# Redesigning a minibinder for a Pedobacter HK97 gp10 family phage protein

Target sequence: MITGLDKALSRLTTKFVRVENAILDGITSVGEAIKADASSYASAIGFFDNDGNWVELNGAIKGGATNKGQGYRIWVDAGKMGAYVEFGTGEYASGTLAAYNQEWRELARQFYVNGKGRLPARPYMYPAWVKNTTGLTDNLRKRMNNPY

Starting binder: MTREEYKKAIRKWLKKNGDKFIQIVRRFLNYVDELNGKPPLPESDEVSEEELDKQVEFVYDELIKFGLIEEEE

In silico complex, binder last:
Amino acid sequence: MITGLDKALSRLTTKFVRVENAILDGITSVGEAIKADASSYASAIGFFDNDGNWVELNGAIKGGATNKGQGYRIWVDAGKMGAYVEFGTGEYASGTLAAYNQEWRELARQFYVNGKGRLPARPYMYPAWVKNTTGLTDNLRKRMNNPY
Amino acid sequence: MTREEYKKAIRKWLKKNGDKFIQIVRRFLNYVDELNGKPPLPESDEVSEEELDKQVEFVYDELIKFGLIEEEE
Repeated sequence: MITGLDKALSRLTTKFVRVENAILDGITSVGEAIKADASSYASAIGFFDNDGNWVELNGAIKGGATNKGQGYRIWVDAGKMGAYVEFGTGEYASGTLAAYNQEWRELARQFYVNGKGRLPARPYMYPAWVKNTTGLTDNLRKRMNNPY
Repeated sequence: MTREEYKKAIRKWLKKNGDKFIQIVRRFLNYVDELNGKPPLPESDEVSEEELDKQVEFVYDELIKFGLIEEEE
């Protein structure tokens, strides 16, 4: 019995390591997919920076695994323009924000989207995030709770 | 072996052999807690007796769940 328990615990250890590695790879893969889809959705969008250089929005979308693969960070190196394109400005922002979930509406408030601007919203991050994170939590729970 | 006998053996094994395994189990329990909206335990080299009790329960349940041991009535 004790010898059998040692083997059982060793098998469980191997299973936990394999499941953890699959979870971390999955988080990174979802993050890379969000980044890739956001870049595709932002195709042909550009603006001039403070130095007068033309900047394509899709080239400003950055991302990388964080916390040893336990997270993934995506950001846009375009100052406030990344948010203005996503949410719109002025009257366009008010209508667009109603379609977002609460977490993203709270994010948008940081950027003063209620100004007098007339930029229509061209969402690129939110649809990429929704597409690639739908069902992720349930898949992680299933993976952790299933025998395989 | 009974449930309580298995848990005692698991606890003894963890204390003797289990520093790496204890950290793996803590990470899994933190993943479960985060998915349920609960705060994770911070990273630590130390394991309280209370946390060790929780880990023994979790390990026993996982061994049964995966069919690696059989419980006795």

All structures and binding effects described here were predicted by computation, not measured.

## A9F

Binder A9, in helix 1, only grazed target L5. Replacing it with phenylalanine had a neutral predicted effect, so the starting design remained the baseline. The ring lay against target L5, D6 and L9, but binder I10 lost target L5 and binder L68 lost target R11, possibly cancelling the gain.

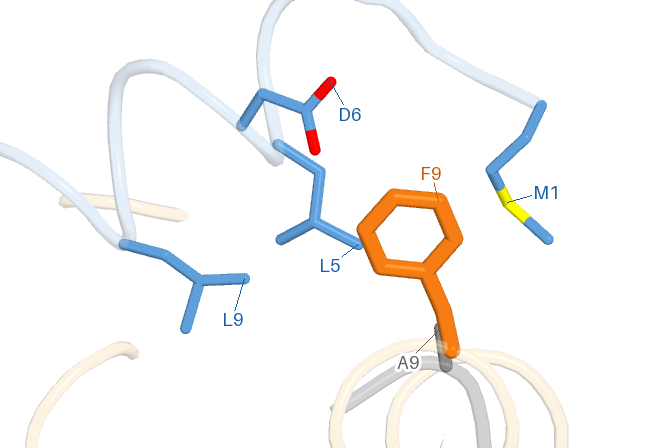
A9F beside target M1, L5, D6 and L9, with the old side chain gray, the new one orange and target residues blue. Dashes in these pictures mark polar contacts in a single prediction; the text follows the consensus of the predictions, so the two can differ.

## E62L

In helix 3, binder E62 rested against target L12 and F16. The predicted effect of leucine was negative, and the variant was dropped. It could not be placed reliably on the target, leaving no contacts to explain why a hydrophobic residue fared worse beside hydrophobic neighbors.

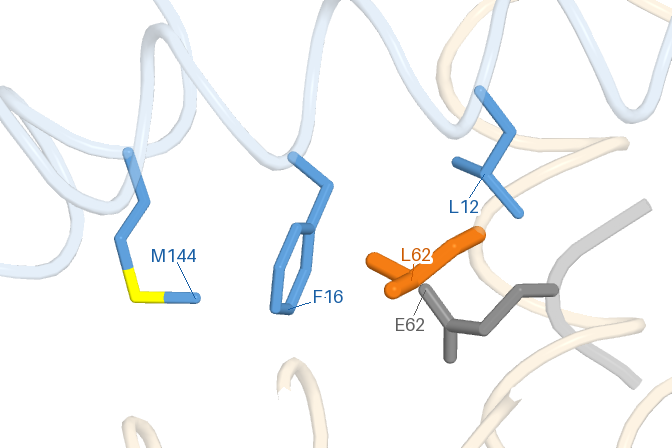
E62L with target L12, F16 and M144.

## W13S

Binder W13, in helix 1, hydrogen-bonded to target D6 and leaned on L9. Serine had a positive predicted effect and entered the baseline. It kept the hydrogen bond and gave up L9, while binder I24 reached target V17. A smaller polar residue may have let the helices settle more comfortably.

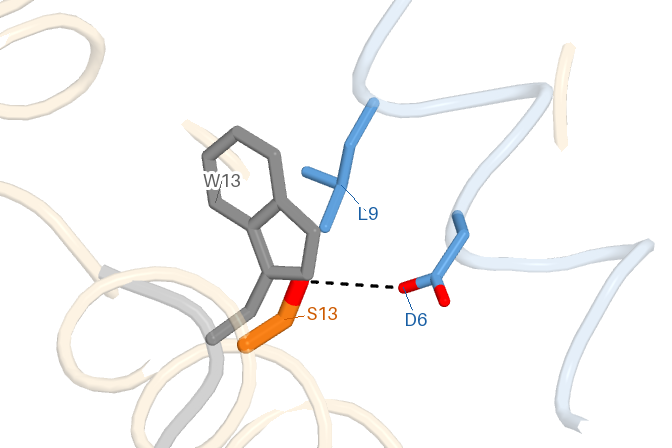
W13S beside target D6 and L9.

## L63M

Binder L63, in helix 3, touched target A8 and L12. With methionine, the predicted effect was neutral, and leucine stayed. The flexible side chain kept A8 but exchanged L12 for target L5 and L9, apparently an even hydrophobic trade.

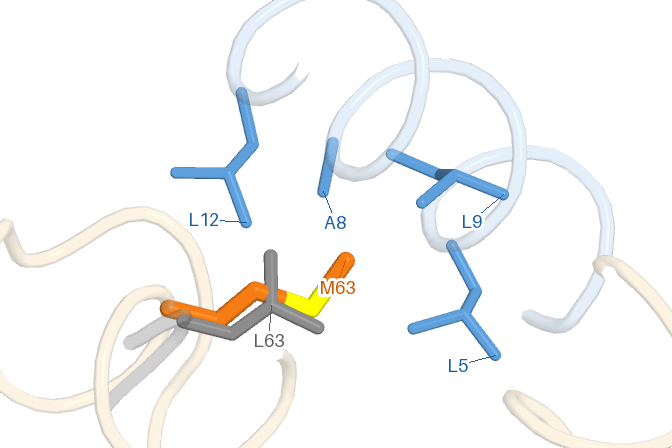
L63M among target L5, A8, L9 and L12.

## L35I

Binder L35, in helix 2, sat against target T137, L140, R141 and M144, with a backbone hydrogen bond to R141. Isoleucine proved neutral in the prediction and was not kept. It preserved all of these except T137, suggesting that this patch tolerated either aliphatic shape.

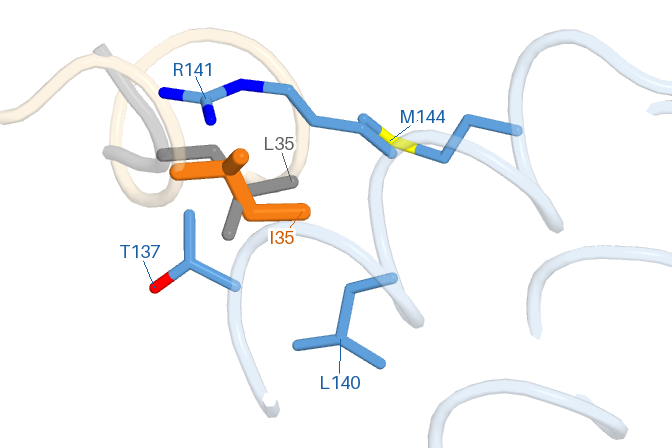
L35I with target T137, L140, R141 and M144.

## F66W

Binder F66, in helix 3, contacted target K15 and P147. Tryptophan left predicted binding about unchanged, and the baseline stood. The larger ring found the same partners. Binder L63 gained target L9, perhaps offset by binder I24 and V25 losing target V17 and F16, respectively.

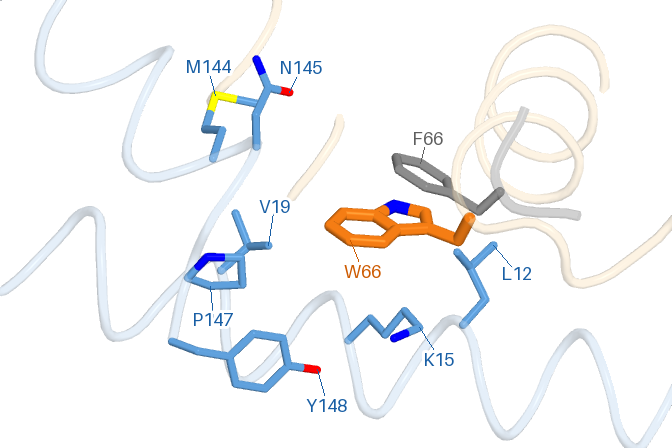
F66W near target K15, P147 and surrounding residues.

## F58W

Binder F58, also in helix 3, lay against target F16. Here the predicted effect of tryptophan was negative, so phenylalanine remained. The binder adopted a different pose, in which W58 had no consistent partner. The larger ring may have been harder to accommodate.

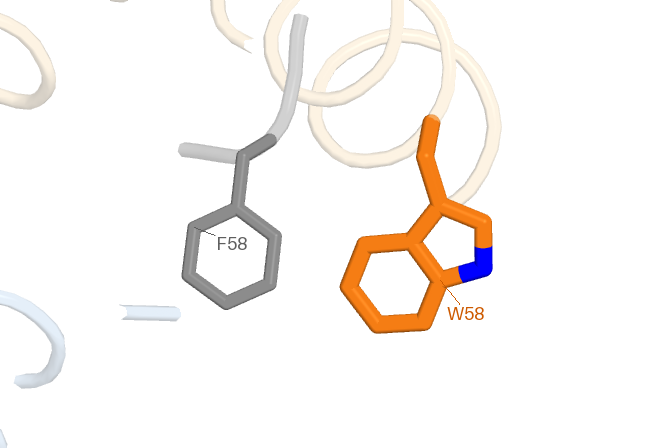
F58W, with the old binder overlaid on the new pose and no target residue close enough to draw.

## A9Y

This variant put tyrosine at binder A9, which still only brushed target L5. The predicted effect was neutral, and alanine stayed. Tyrosine touched target I2 and L5 and hydrogen-bonded to D6, but binder S13 lost its own bond to D6. Binder Y6 also displaced I10 as a partner of target L5, so contacts seemed largely redistributed.

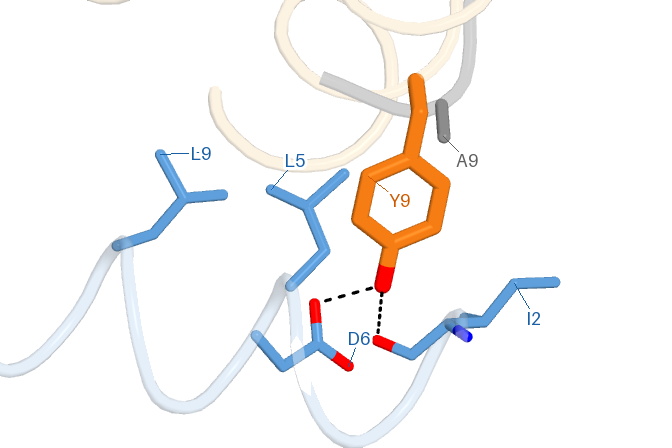
A9Y beside target I2, L5, D6 and L9.

## R27A

Binder R27, in helix 2, lay along target E20 and formed a salt bridge with it. Alanine had a strongly negative predicted effect and was discarded. No reliable pose emerged. Alanine has neither charge nor reach, so losing the E20 pairing was a plausible cause.

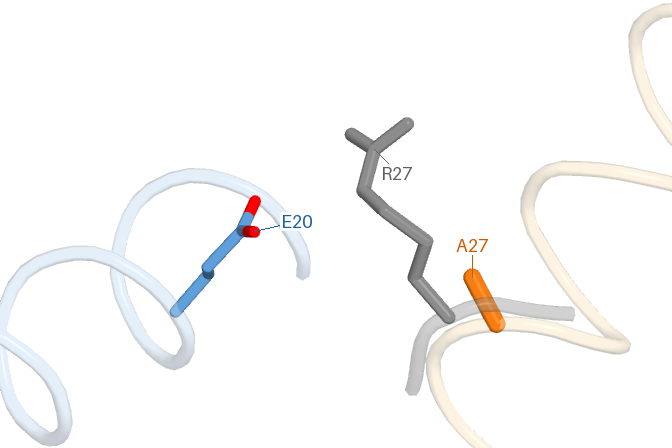
R27A with target E20.

## S13H/N17Y/N36Y

In helix 1, binder S13 hydrogen-bonded to target D6, which binder N17 scarcely reached. In helix 2, binder N36 grazed target R141. Together, the replacements had a negative predicted effect, and none was kept.

Binder H13 retained the hydrogen bond and added target L9, Y17 found no lasting partner, and Y36 rested on target R141. These contacts did not explain the decline or single out a replacement.

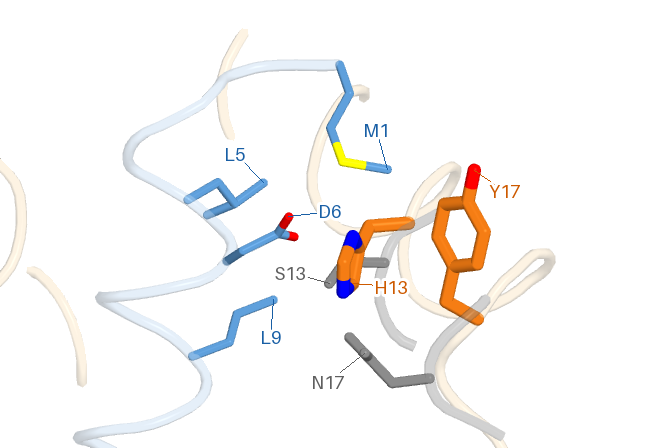
S13H and N17Y near target M1, L5, D6 and L9.

## F21D/N36D/F66D

Binder F21, in helix 2, touched target T13, binder N36 grazed target R141, and binder F66 met target K15 and P147. The predicted effect of aspartate at all three was positive, making this variant the baseline.

Binder D21 still touched T13, while D36 and D66 formed salt bridges with target R141 and K15, respectively. Matching those positive charges probably helped, although the individual contributions could not be separated.

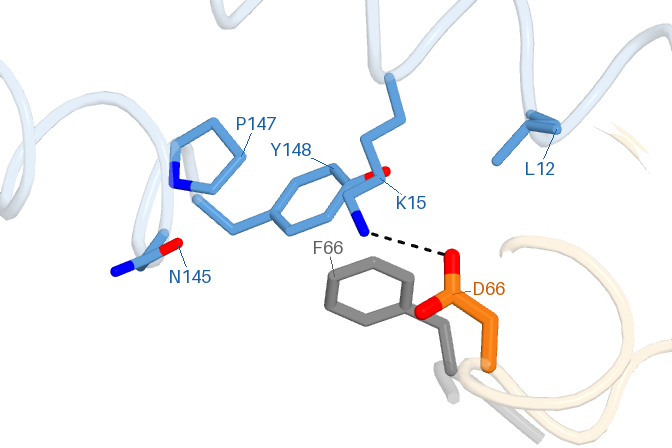
F66D with target L12, K15, N145, P147 and Y148.

## L14M/E43F/F58W

Binder L14, in helix 1, touched target L9, binder E43 sat in a loop without a regular partner, and binder F58 met target F16. The combination's predicted effect was negative, leaving the baseline in place.

Binder M14 and W58 kept those partners and F43 found none, while binder V59 lost target L12. Tryptophan at 58 was a suspect given its earlier result, but the other replacements could have contributed.

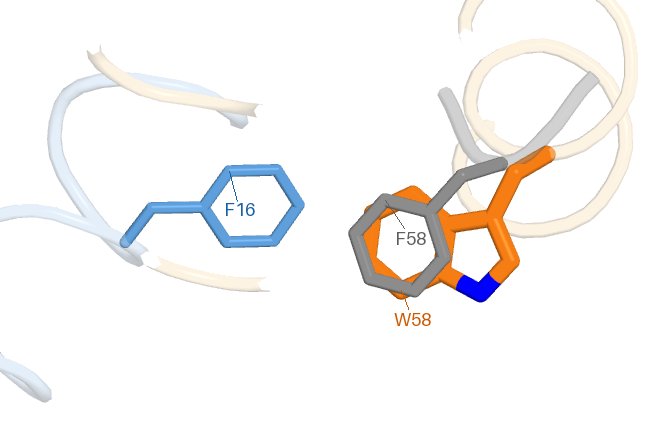
F58W beside target F16.

## K16R/R27K/L35W

Binder K16, in helix 1, and R27 formed salt bridges with target D6 and E20, respectively. Binder L35 contacted target L140, R141 and M144. The predicted effect of replacing all three was strongly negative, and the variant was dropped.

Both bridges survived, but binder W35 traded target M144 for T137 and lost the backbone hydrogen bond to R141. Binder D36 lost its salt bridge, and binder D21 and Y31 lost target T13 and I23. The bulky tryptophan may have disturbed helix 2, though it was not tested alone.

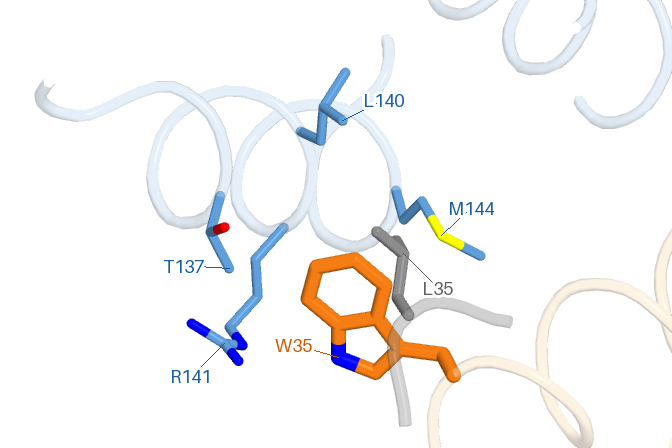
L35W among target T137, L140, R141 and M144.

## F28I

Binder F28, in helix 2, pressed against target F16, V19 and M144. Isoleucine brought a positive predicted effect and joined the baseline. It kept F16 and V19 and touched target E20 in place of M144, while binder L14 and D21 lost target L9 and T13. The compact side chain may have fitted better, but the contacts alone did not explain the gain.

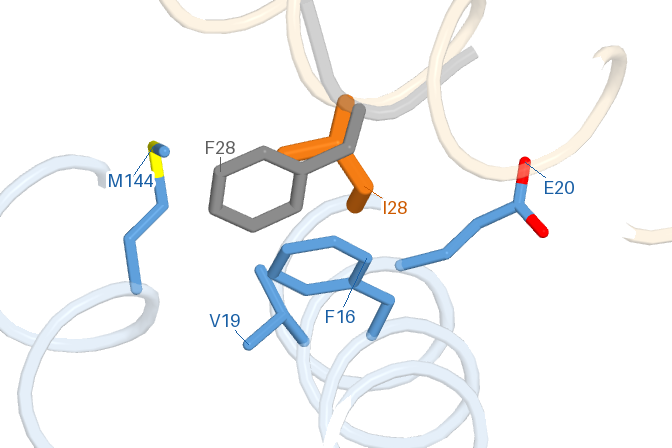
F28I with target F16, V19, E20 and M144.

## Y6E

Binder Y6, in helix 1, rested on target L5. For glutamate the predicted effect was neutral, so tyrosine stayed. Binder E6 hardly reached L5, while binder L14 and D21 regained target L9 and T13. The ring therefore seemed dispensable.

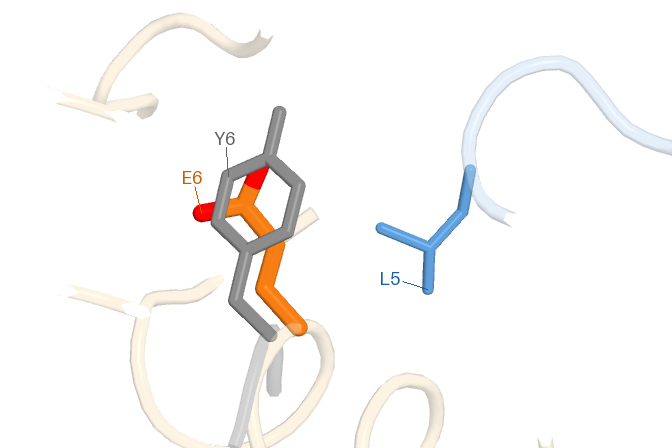
Y6E beside target L5.

## D36I

Binder D36 held a salt bridge with target R141. Switching to isoleucine had a strongly negative predicted effect, and aspartate remained. The new residue only skimmed R141, and neighboring binder L35 lost target T137 and R141, including the backbone hydrogen bond. The charge pair probably helped secure this end of helix 2.

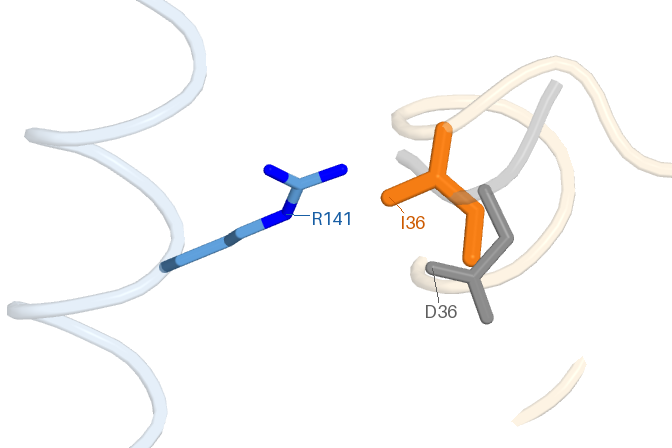
D36I with target R141.

## V25E/I28F/E62D

Binder V25, I28 and E62 all touched target F16. I28 also met target V19 and E20, and E62 met target L12. The predicted effect was strongly negative, and the baseline was retained.

With no trustworthy pose, the cause remained uncertain. The variant reversed the favorable F28I replacement, shortened E62 and put a charge on helix 2 beside hydrophobic F16, any of which could have hurt.

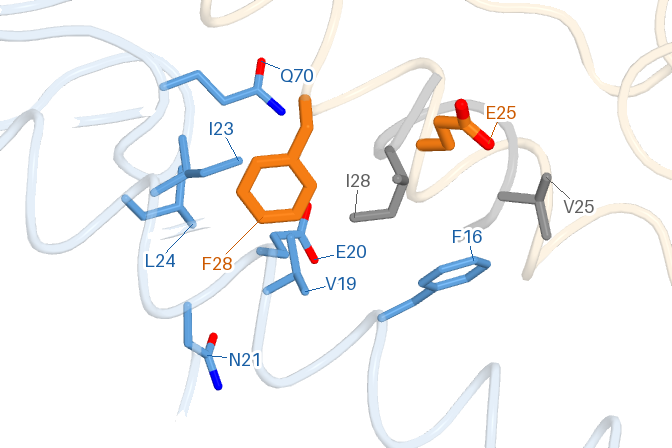
I28F and V25E overlaid on the earlier design's pose, near target residues including F16, V19 and E20.

## The design with W13S/F21D/F28I/N36D/F66D

The best design overall carried these five replacements. Their predicted effect relative to the start was strongly positive, with moderate confidence in the modelled interface.

Final binder: MTREEYKKAIRKSLKKNGDKDIQIVRRILNYVDELDGKPPLPESDEVSEEELDKQVEFVYDELIKDGLIEEEE

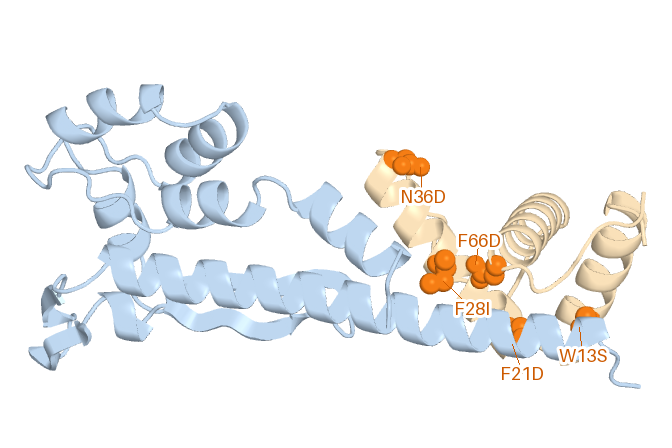
The final complex, with the target pale blue, the binder pale orange and side chains that differ from the start as orange spheres.

## What this target wants from a binder

The predictions favored a mostly hydrophobic center flanked by matched charges. Binder I24, V25, I28 and F58 gathered around target F16, binder V59 and L63 covered target L12, and binder E62 touched both. Isoleucine was preferred to phenylalanine at binder position 28, and either leucine or isoleucine suited position 35, against target L140 and R141.

Around that center, the predictions favored binder R27 opposite target E20, which also hydrogen-bonded to binder Y31, and binder D36 opposite target R141. Nonpolar replacements at 27 and 36 were the costliest single changes. A small polar serine suited position 13, beside target D6. Binder D66 paired with target K15, although its support came only from a combined variant.

The predictions argued against tryptophan at 58 and leucine at 62 and, less certainly, against tryptophan at 35 or a charge at 25. Larger aromatics at 9 and 66 brought no predicted benefit, even where they reached more of the target.